Designing a nanobody against holo-[acyl-carrier-protein] synthase

An arginine on a strand of bacterial holo-[acyl-carrier-protein] synthase marks this site, where the starting nanobody meets it with a tryptophan and a glutamate. No experiment stands behind what follows: structures and binding outcomes alike are computed.

Target sequence: MIVGVGLDLLDVARMERELRAGNGLADQLFTPREIEYCQSKRHPARHFAARFAAKEALFKALAIDAREGLRWREVEVVSGPSGDPSIRLHGKTNELAAQRGVDAIHLTLTHTRELAAANVVLQGRPADGSRLRDE

Starting binder sequence: QVQLVESGGGLVQPGGSLRLSCAASGFSLKIDWMNWYRQVPGQGLEWVTSIENDDEIEYADSVKGRFTVSRDNPKSTVSLQMNSLKPEDTGVYYCMAETQGHSTILHWGQGTQVTVSS

Co-folded model of the target and the binder:
């Protein structure tokens, strides 16, 4: 069953301005692997924006309150063998997804020159405290 | 059918050691990460450790320095060496395998009981 859904849209130009500010923001938001991937692309800002949108969509799908501080690098967008993006969760964010009964994380990314979007669908069982995978 | 089977649980005195093992079978995709979780009595599920390879290992703060995870890819196994065990480590320990094809899929074992008690 679906246990969470998140969607985010981001202005690519805004992402580019924020990263250009030179305050270490990229290292705060992205893992080294994500930075290396995005910087290898013809238009890095588009790929950074898509990954940021993916993290936002994931946090929305888990219903994480942004006022409590978001663990940005705990949500890592990775490329599969065919180049399809997927999400790897780390640390406390990984723990929260498990507690929510998440069994699958589905990610779709897209971007234009101007916009990046991400949709996250969390599939699994609703957490009731006593059942992890039992039928 | 994919399967994860944990073993090595048991009863141990405080300060003792245990070694857990998890055997994976039936996977058609590469397993990207192996994970250990535990369910401590009166608490929710708690993440313990994750391993991709020898250079990509993560531990929860509560176990860092006491627990060591290792992975043998040819045998499709992950092991958890637990040293300096405390009563608060008591719980059911679950293995979880992550595959990251088109989506991230999480596969869970059935769990093994660890009891740390005088």
């Amino acid at each position: 069953m679906i246990v969470g859904v998140g969607l985010d849209l981001l202005d690519v130009a805004r992402m580019e301005r924020e990263l250009r500010a030179g305050n270490g923001l990229a290292d705060q938001l992205f893992t080294p692997r994500e930075i290396e991937y995005c910087q290898s692309k013809r238009h890095p800002a588009r790929h950074f924006a898509a990954r940021f949108a993916a993290k936002e969509a994931l946090f929305k799908a888990l219903a994480i309150d942004a006022r409590e501080g978001l663990r940005w690098r705990e949500v890592e967008v990775v490329s599969g063998p065919s180049g399809d993006p997927s999400i790897r969760l780390h640390g406390k964010t990984n723990e929260l997804a498990a507690q929510r009964g998440v069994d699958a994380i589905h990610l779709t990314l897209t971007h234009t020159r101007e916009l990046a979007a991400a949709n996250v669908v969390l599939q699994g069982r609703p957490a009731d405290g006593s059942r992890l995978r039992d039928e | 059918q994919v399967q994860l089977v944990e073993s090595g649980g048991g009863l141990v005195q405080p300060g003792g050691s245990l070694r857990l093992s998890c055997a994976a079978s039936g996977f058609s995709l590469k397993i990207d990460w192996m994970n250990w979780y535990r369910q401590v009595p009166g608490q929710g599920l708690e993440w313990v450790t994750s391993i991709e390879n020898d250079d990509e290992i993560e531990y929860a703060d509560s176990v860092k320095g006491r627990f060591t995870v290792s992975r043998d890819n040819p045998k499709s196994t992950v092991s958890l060496q637990m040293n300096s065990l405390k009563p608060e480590d008591t719980g059911v320990y679950y293995c979880m395998a992550e595959t990251q094809g088109h989506s991230t899929i999480l596969h869970w074992g059935q769990g093994t009981q660890v009891t740390v008690s005088s």

Residues are numbered sequentially along each chain, not by an antibody scheme. Each round tests a mutation against the current lead, initially the starting design.

The binder's CDR3 residue Gln100 brushes the target around Val78 and Arg88. How does Gln100 to Tyr look for binding? Result: Poor; predicted binding deteriorates. Tyrosine packs on both residues, but its ring may be too bulky here.

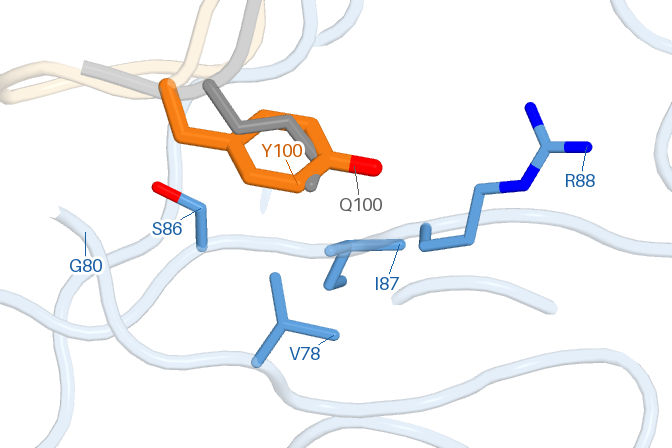
Gln100 to Tyr near target Val78 and Arg88, with the old side chain gray, the new one orange and target residues blue. Here and below, any dashes link polar atoms that lie close in one sampled model; the text goes by what most predictions agree on, which may be fewer bonds.

In CDR1, the binder's Asp32 grazes target Arg88. What does Asp32 to Tyr do to binding strength? Result: Predicted strength decreases sharply. No reliable bound arrangement emerges. Losing a negative charge near the arginine may matter, though so faint a contact explains little.

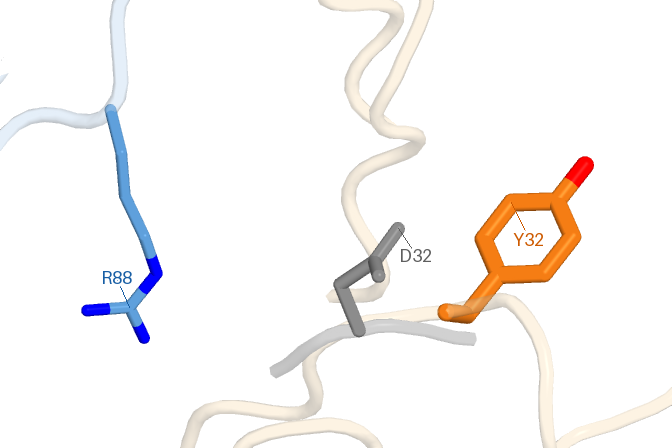
Asp32 to Tyr beside target Arg88.

The binder's Leu106, in CDR3, rests on target Asp103, and their backbones hydrogen-bond. Does Leu106 to Tyr make a better, worse or equivalent binder? Result: A far worse binder, by prediction. The model cannot place it confidently, perhaps because the hydroxyl is unwelcome among nearby nonpolar target residues.

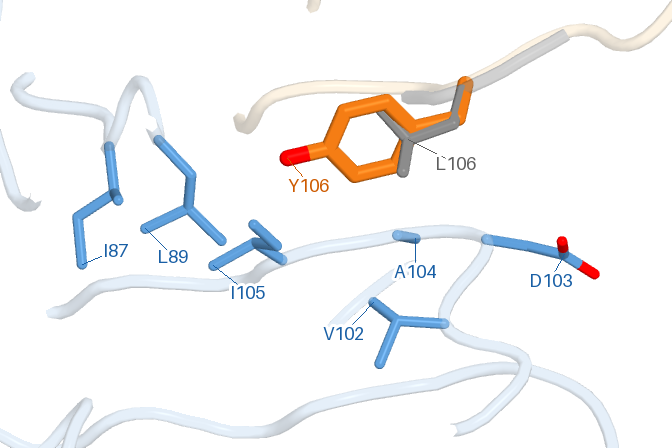
Leu106 to Tyr, laid onto the earlier design's pose, near target Val102, Asp103 and Ile105.

In CDR2, the binder's Glu58 lies against target His90 and hydrogen-bonds to it. Would Glu58 to Leu be preferred over the current lead? Result: No, the lead is expected to bind far better. The variant finds no convincing fit, plausibly because leucine cannot supply that hydrogen bond.

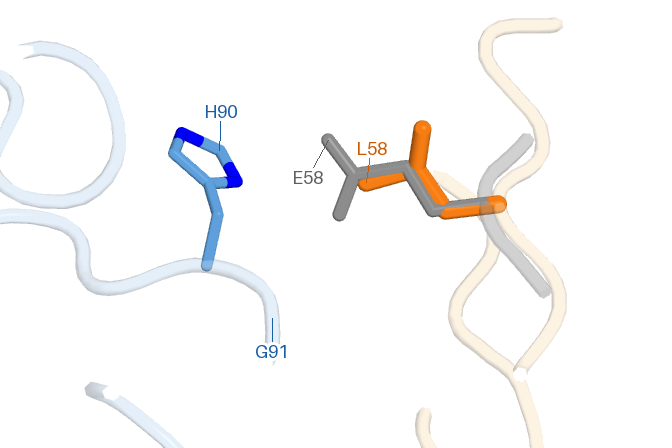
Glu58 to Leu beside target His90 and Gly91.

The binder still has Leu106 against target Asp103. Does Leu106 to Asn enhance binding? Result: No, it greatly reduces predicted binding. The complex becomes uncertain. Like tyrosine, asparagine brings a polar group, suggesting that this position needs a purely nonpolar side chain.

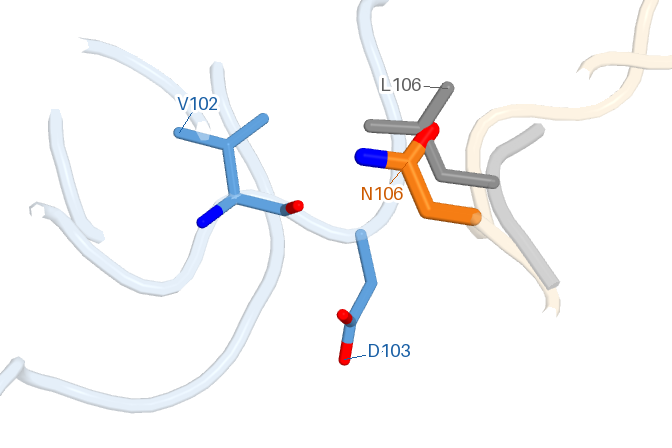
Leu106 to Asn, laid onto the earlier design's pose, near target Val102 and Asp103.

The binder's Ser103, in CDR3, touches and hydrogen-bonds to target His106. How does Ser103 to Ala look? Result: Poor; computed binding weakens. Alanine keeps the packing but loses the hydrogen bond, so the serine hydroxyl probably matters.

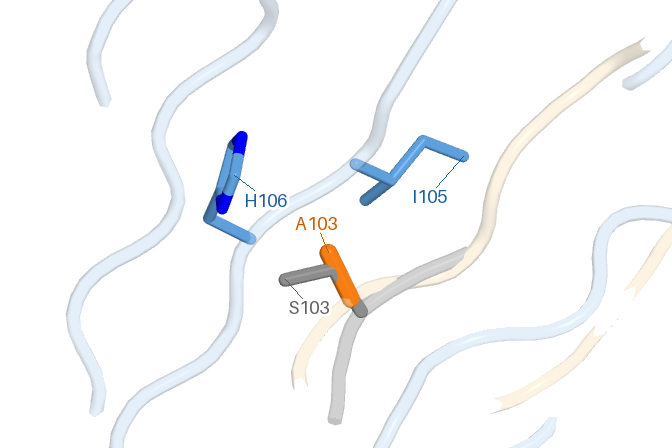
Ser103 to Ala beside target Ile105 and His106.

In CDR2, the binder's Ser50 makes only glancing contact with target Asn94. What is the impact of Ser50 to Asp? Result: Modelled binding strength falls steeply. No dependable docking remains. A carboxylate may be hard to bury here, close to the binder's other acidic residues.

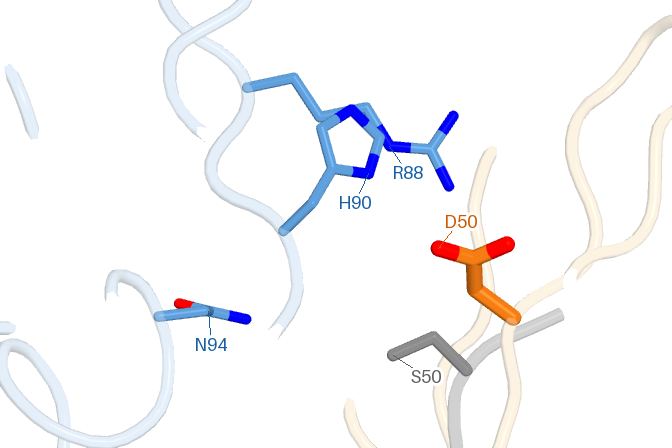
Ser50 to Asp near target Arg88, His90 and Asn94.

Return to the binder's Ser103, hydrogen-bonded to target His106. Is Ser103 to Gly better, worse or equivalent? Result: A worse binder, as predicted by the model. Glycine only skims target Ile105 and His106. The binder's His102 gains a backbone hydrogen bond to His106 but loses its bond to target Asp84. Again, the missing hydroxyl is the likely cost.

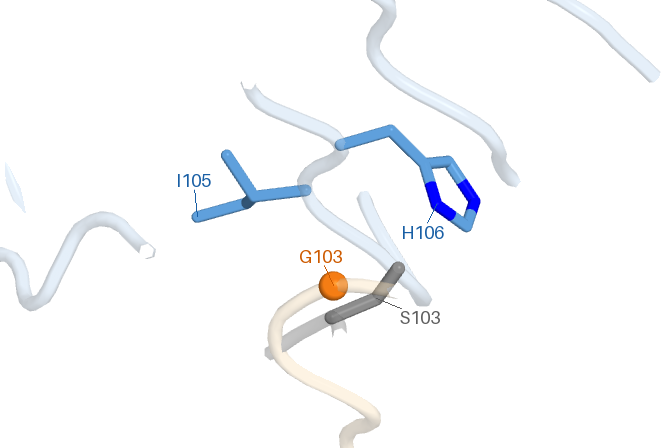
Ser103 to Gly beside target Ile105 and His106.

The binder's Leu106 still packs on target Asp103 and pairs with its backbone. Would Leu106 to Phe be preferred? Result: Yes, it is predicted to bind better and becomes the current lead. Phenylalanine keeps those contacts and extends onto target Val102 and Ile105, while binder Tyr94 gains a hydrogen bond to the backbone of target Arg131. The ring probably fills a nonpolar patch, and tyrosine's failure then points to its hydroxyl.

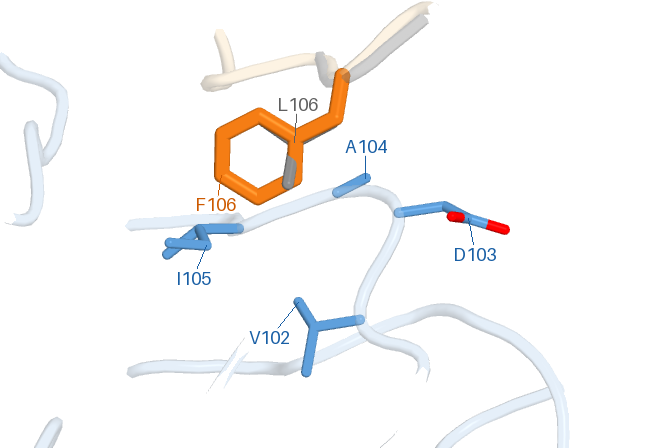
Leu106 to Phe against target Val102, Asp103 and Ile105.

The binder's Asn53, in CDR2, has no lasting contact with the target. Does Asn53 to Lys enhance binding? Result: No, it reduces predicted binding. Lysine finds no partner either, and binder Tyr94 stops packing on target Arg131. The contacts offer no clear explanation.

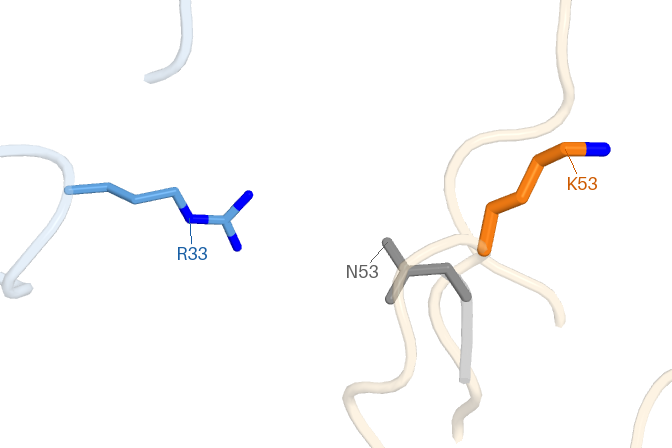
Asn53 to Lys, shown with target Arg33.

In the current lead, Gln100 hydrogen-bonds to the backbone of target Ile87. How does Gln100 to Leu look? Result: Unremarkable, with predicted binding about unchanged, so glutamine stays. Leucine packs on target Val78 and Gly80, perhaps offsetting the lost bond. Elsewhere, binder Trp33 leaves target His90, and binder Tyr94 loses its bond to target Arg131.

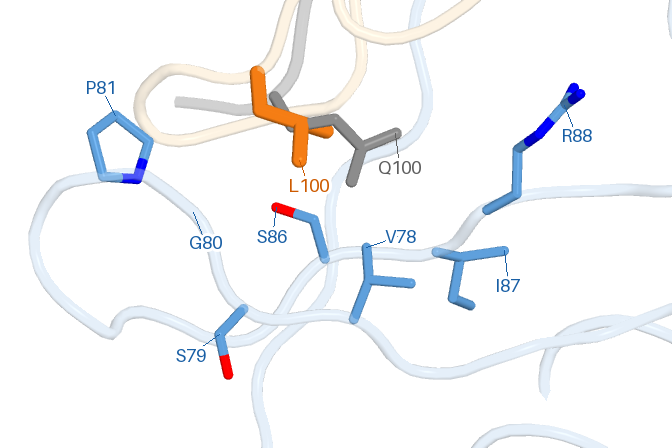
Gln100 to Leu near target Val78, Gly80 and Ile87.

The binder's Glu58 still packs on and hydrogen-bonds to target His90. How does Glu58 to Asp affect binding strength? Result: Computed strength decreases. Aspartate hardly reaches the histidine. Together with the leucine variant, this suggests that both a polar tip and sufficient length are needed.

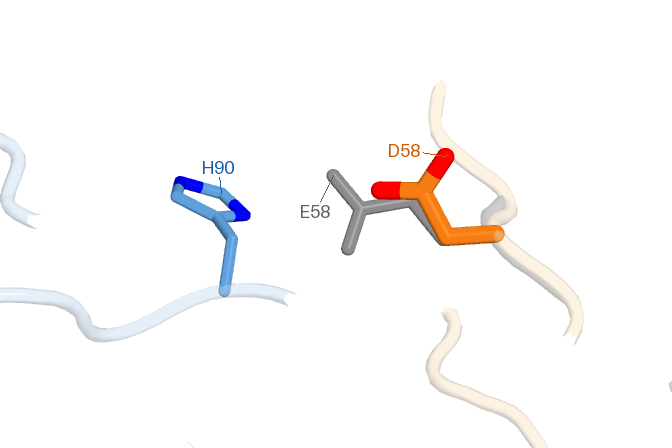
Glu58 to Asp beside target His90.

The binder's Glu52, in CDR2, forms a salt bridge with target Arg33. Is Glu52 to Asp better, worse or equivalent? Result: A much worse binder, by prediction. The salt bridge survives, while binder Tyr94 loses its hydrogen bond to target Arg131. The shorter side chain may strain the fit, but the contacts do not explain so large a drop.

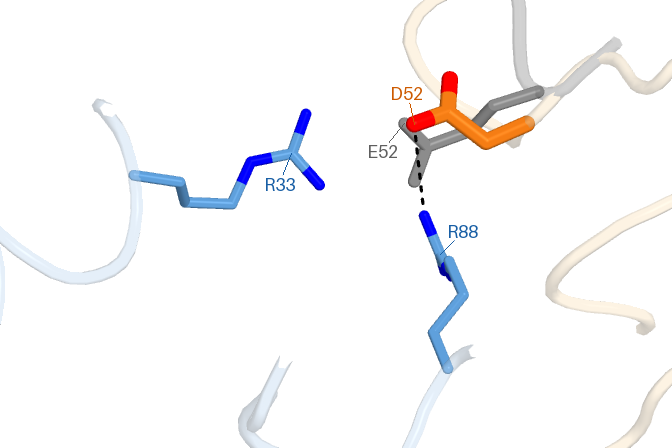
Glu52 to Asp near target Arg33 and Arg88.

Nearby, the binder's Glu56 also forms a salt bridge with target Arg33. Would Glu56 to Arg be preferred? Result: Yes, it is expected to bind better and becomes the current lead. The arginine packs on Arg33 despite their like charges and forms a salt bridge with target Glu76. Binder Asn35 also gains a hydrogen bond to target Arg88. The new charge pairing probably outweighs the repulsion.

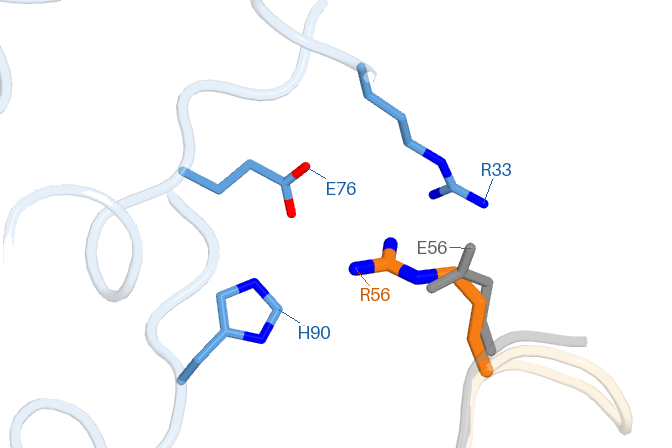
Glu56 to Arg near target Arg33 and Glu76.

In CDR1, the binder's Trp33 lies against target Arg88 and His90. Does Trp33 to Asp enhance binding? Result: No, predicted binding is greatly reduced. Aspartate forms a salt bridge with Arg88 but abandons His90. Binder Tyr37 gains contacts with target Asn94 and Glu95, yet binder Asn35 and Ser50 lose their bonds to Arg88, and binder Trp47 leaves target Gly91. A charge apparently cannot replace the broad ring.

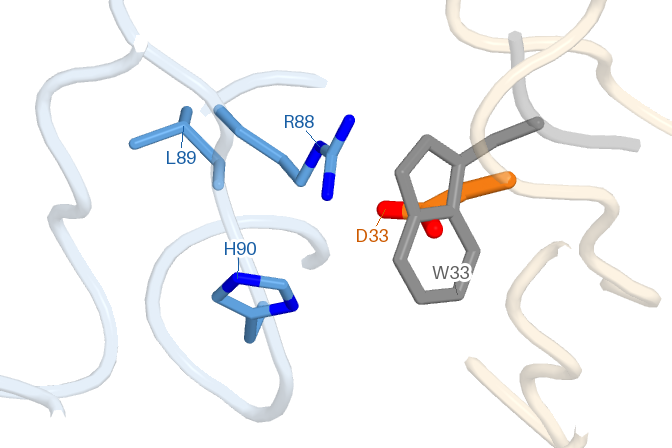
Trp33 to Asp beside target Arg88 and His90.

The binder's Glu98, in CDR3, forms a salt bridge with target Arg88. How does Glu98 to Gln look? Result: Promising; predicted binding improves, and the mutation is kept. Glutamine packs on target Leu89 and hydrogen-bonds to its backbone and to target Asn94. Binder Asn35, Ser50 and Glu58 lose links to Arg88, but binder Trp33 now bonds to Leu89's backbone, and binder Asn35 and Tyr37 to Asn94. An amide can donate as well as accept hydrogen bonds, which probably enables this network.

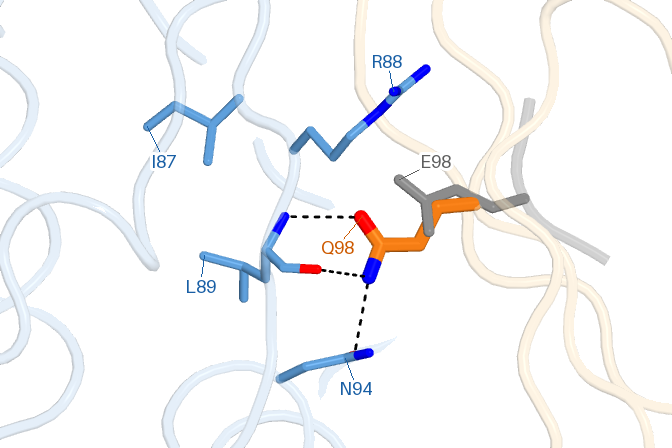
Glu98 to Gln near target Arg88, Leu89 and Asn94.

The best design carries Leu106 to Phe, Glu56 to Arg and Glu98 to Gln. It is predicted to bind far better than the starting design, with a confidently modelled interface.

Final binder sequence: QVQLVESGGGLVQPGGSLRLSCAASGFSLKIDWMNWYRQVPGQGLEWVTSIENDDRIEYADSVKGRFTVSRDNPKSTVSLQMNSLKPEDTGVYYCMAQTQGHSTIFHWGQGTQVTVSS

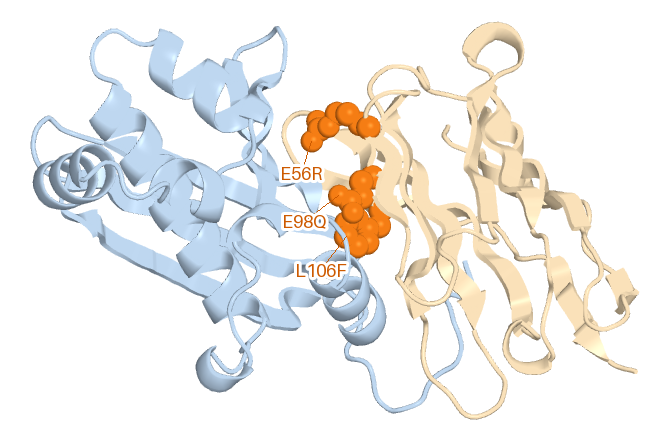
The final complex, with the target pale blue, the binder pale orange and side chains that differ from the start as orange spheres.

What does this target want? The predictions favor a broad aromatic ring at binder position 33, over target Arg88 and His90, and phenylalanine at binder position 106, against target Val102 and Ile105. The untested framework residues Tyr37, Leu45, Trp47 and Trp108 cover the target helix spanning Asn94 to Gln99, while CDR3 pairs with the target backbone at Asp103 and Ile105.

Among the binder's polar positions, the predictions favor full-length glutamates at 52, for target Arg33 and Arg88, and at 58, for target His90. They also favor arginine at 56 for target Glu76, glutamine at 98 for target Leu89 and Asn94, and serine at 103 for target His106. Binder position 100 accepts glutamine or leucine.

On the binder, they argue against polar groups at 106, shortened acids at 52 or 58, leucine at 58, aspartate at 33 or 50, tyrosine at 32 or 100, lysine at 53 and removing the hydroxyl at 103. Despite the site's arginines, they favor fit and well-placed hydrogen bonds over simply adding negative charge.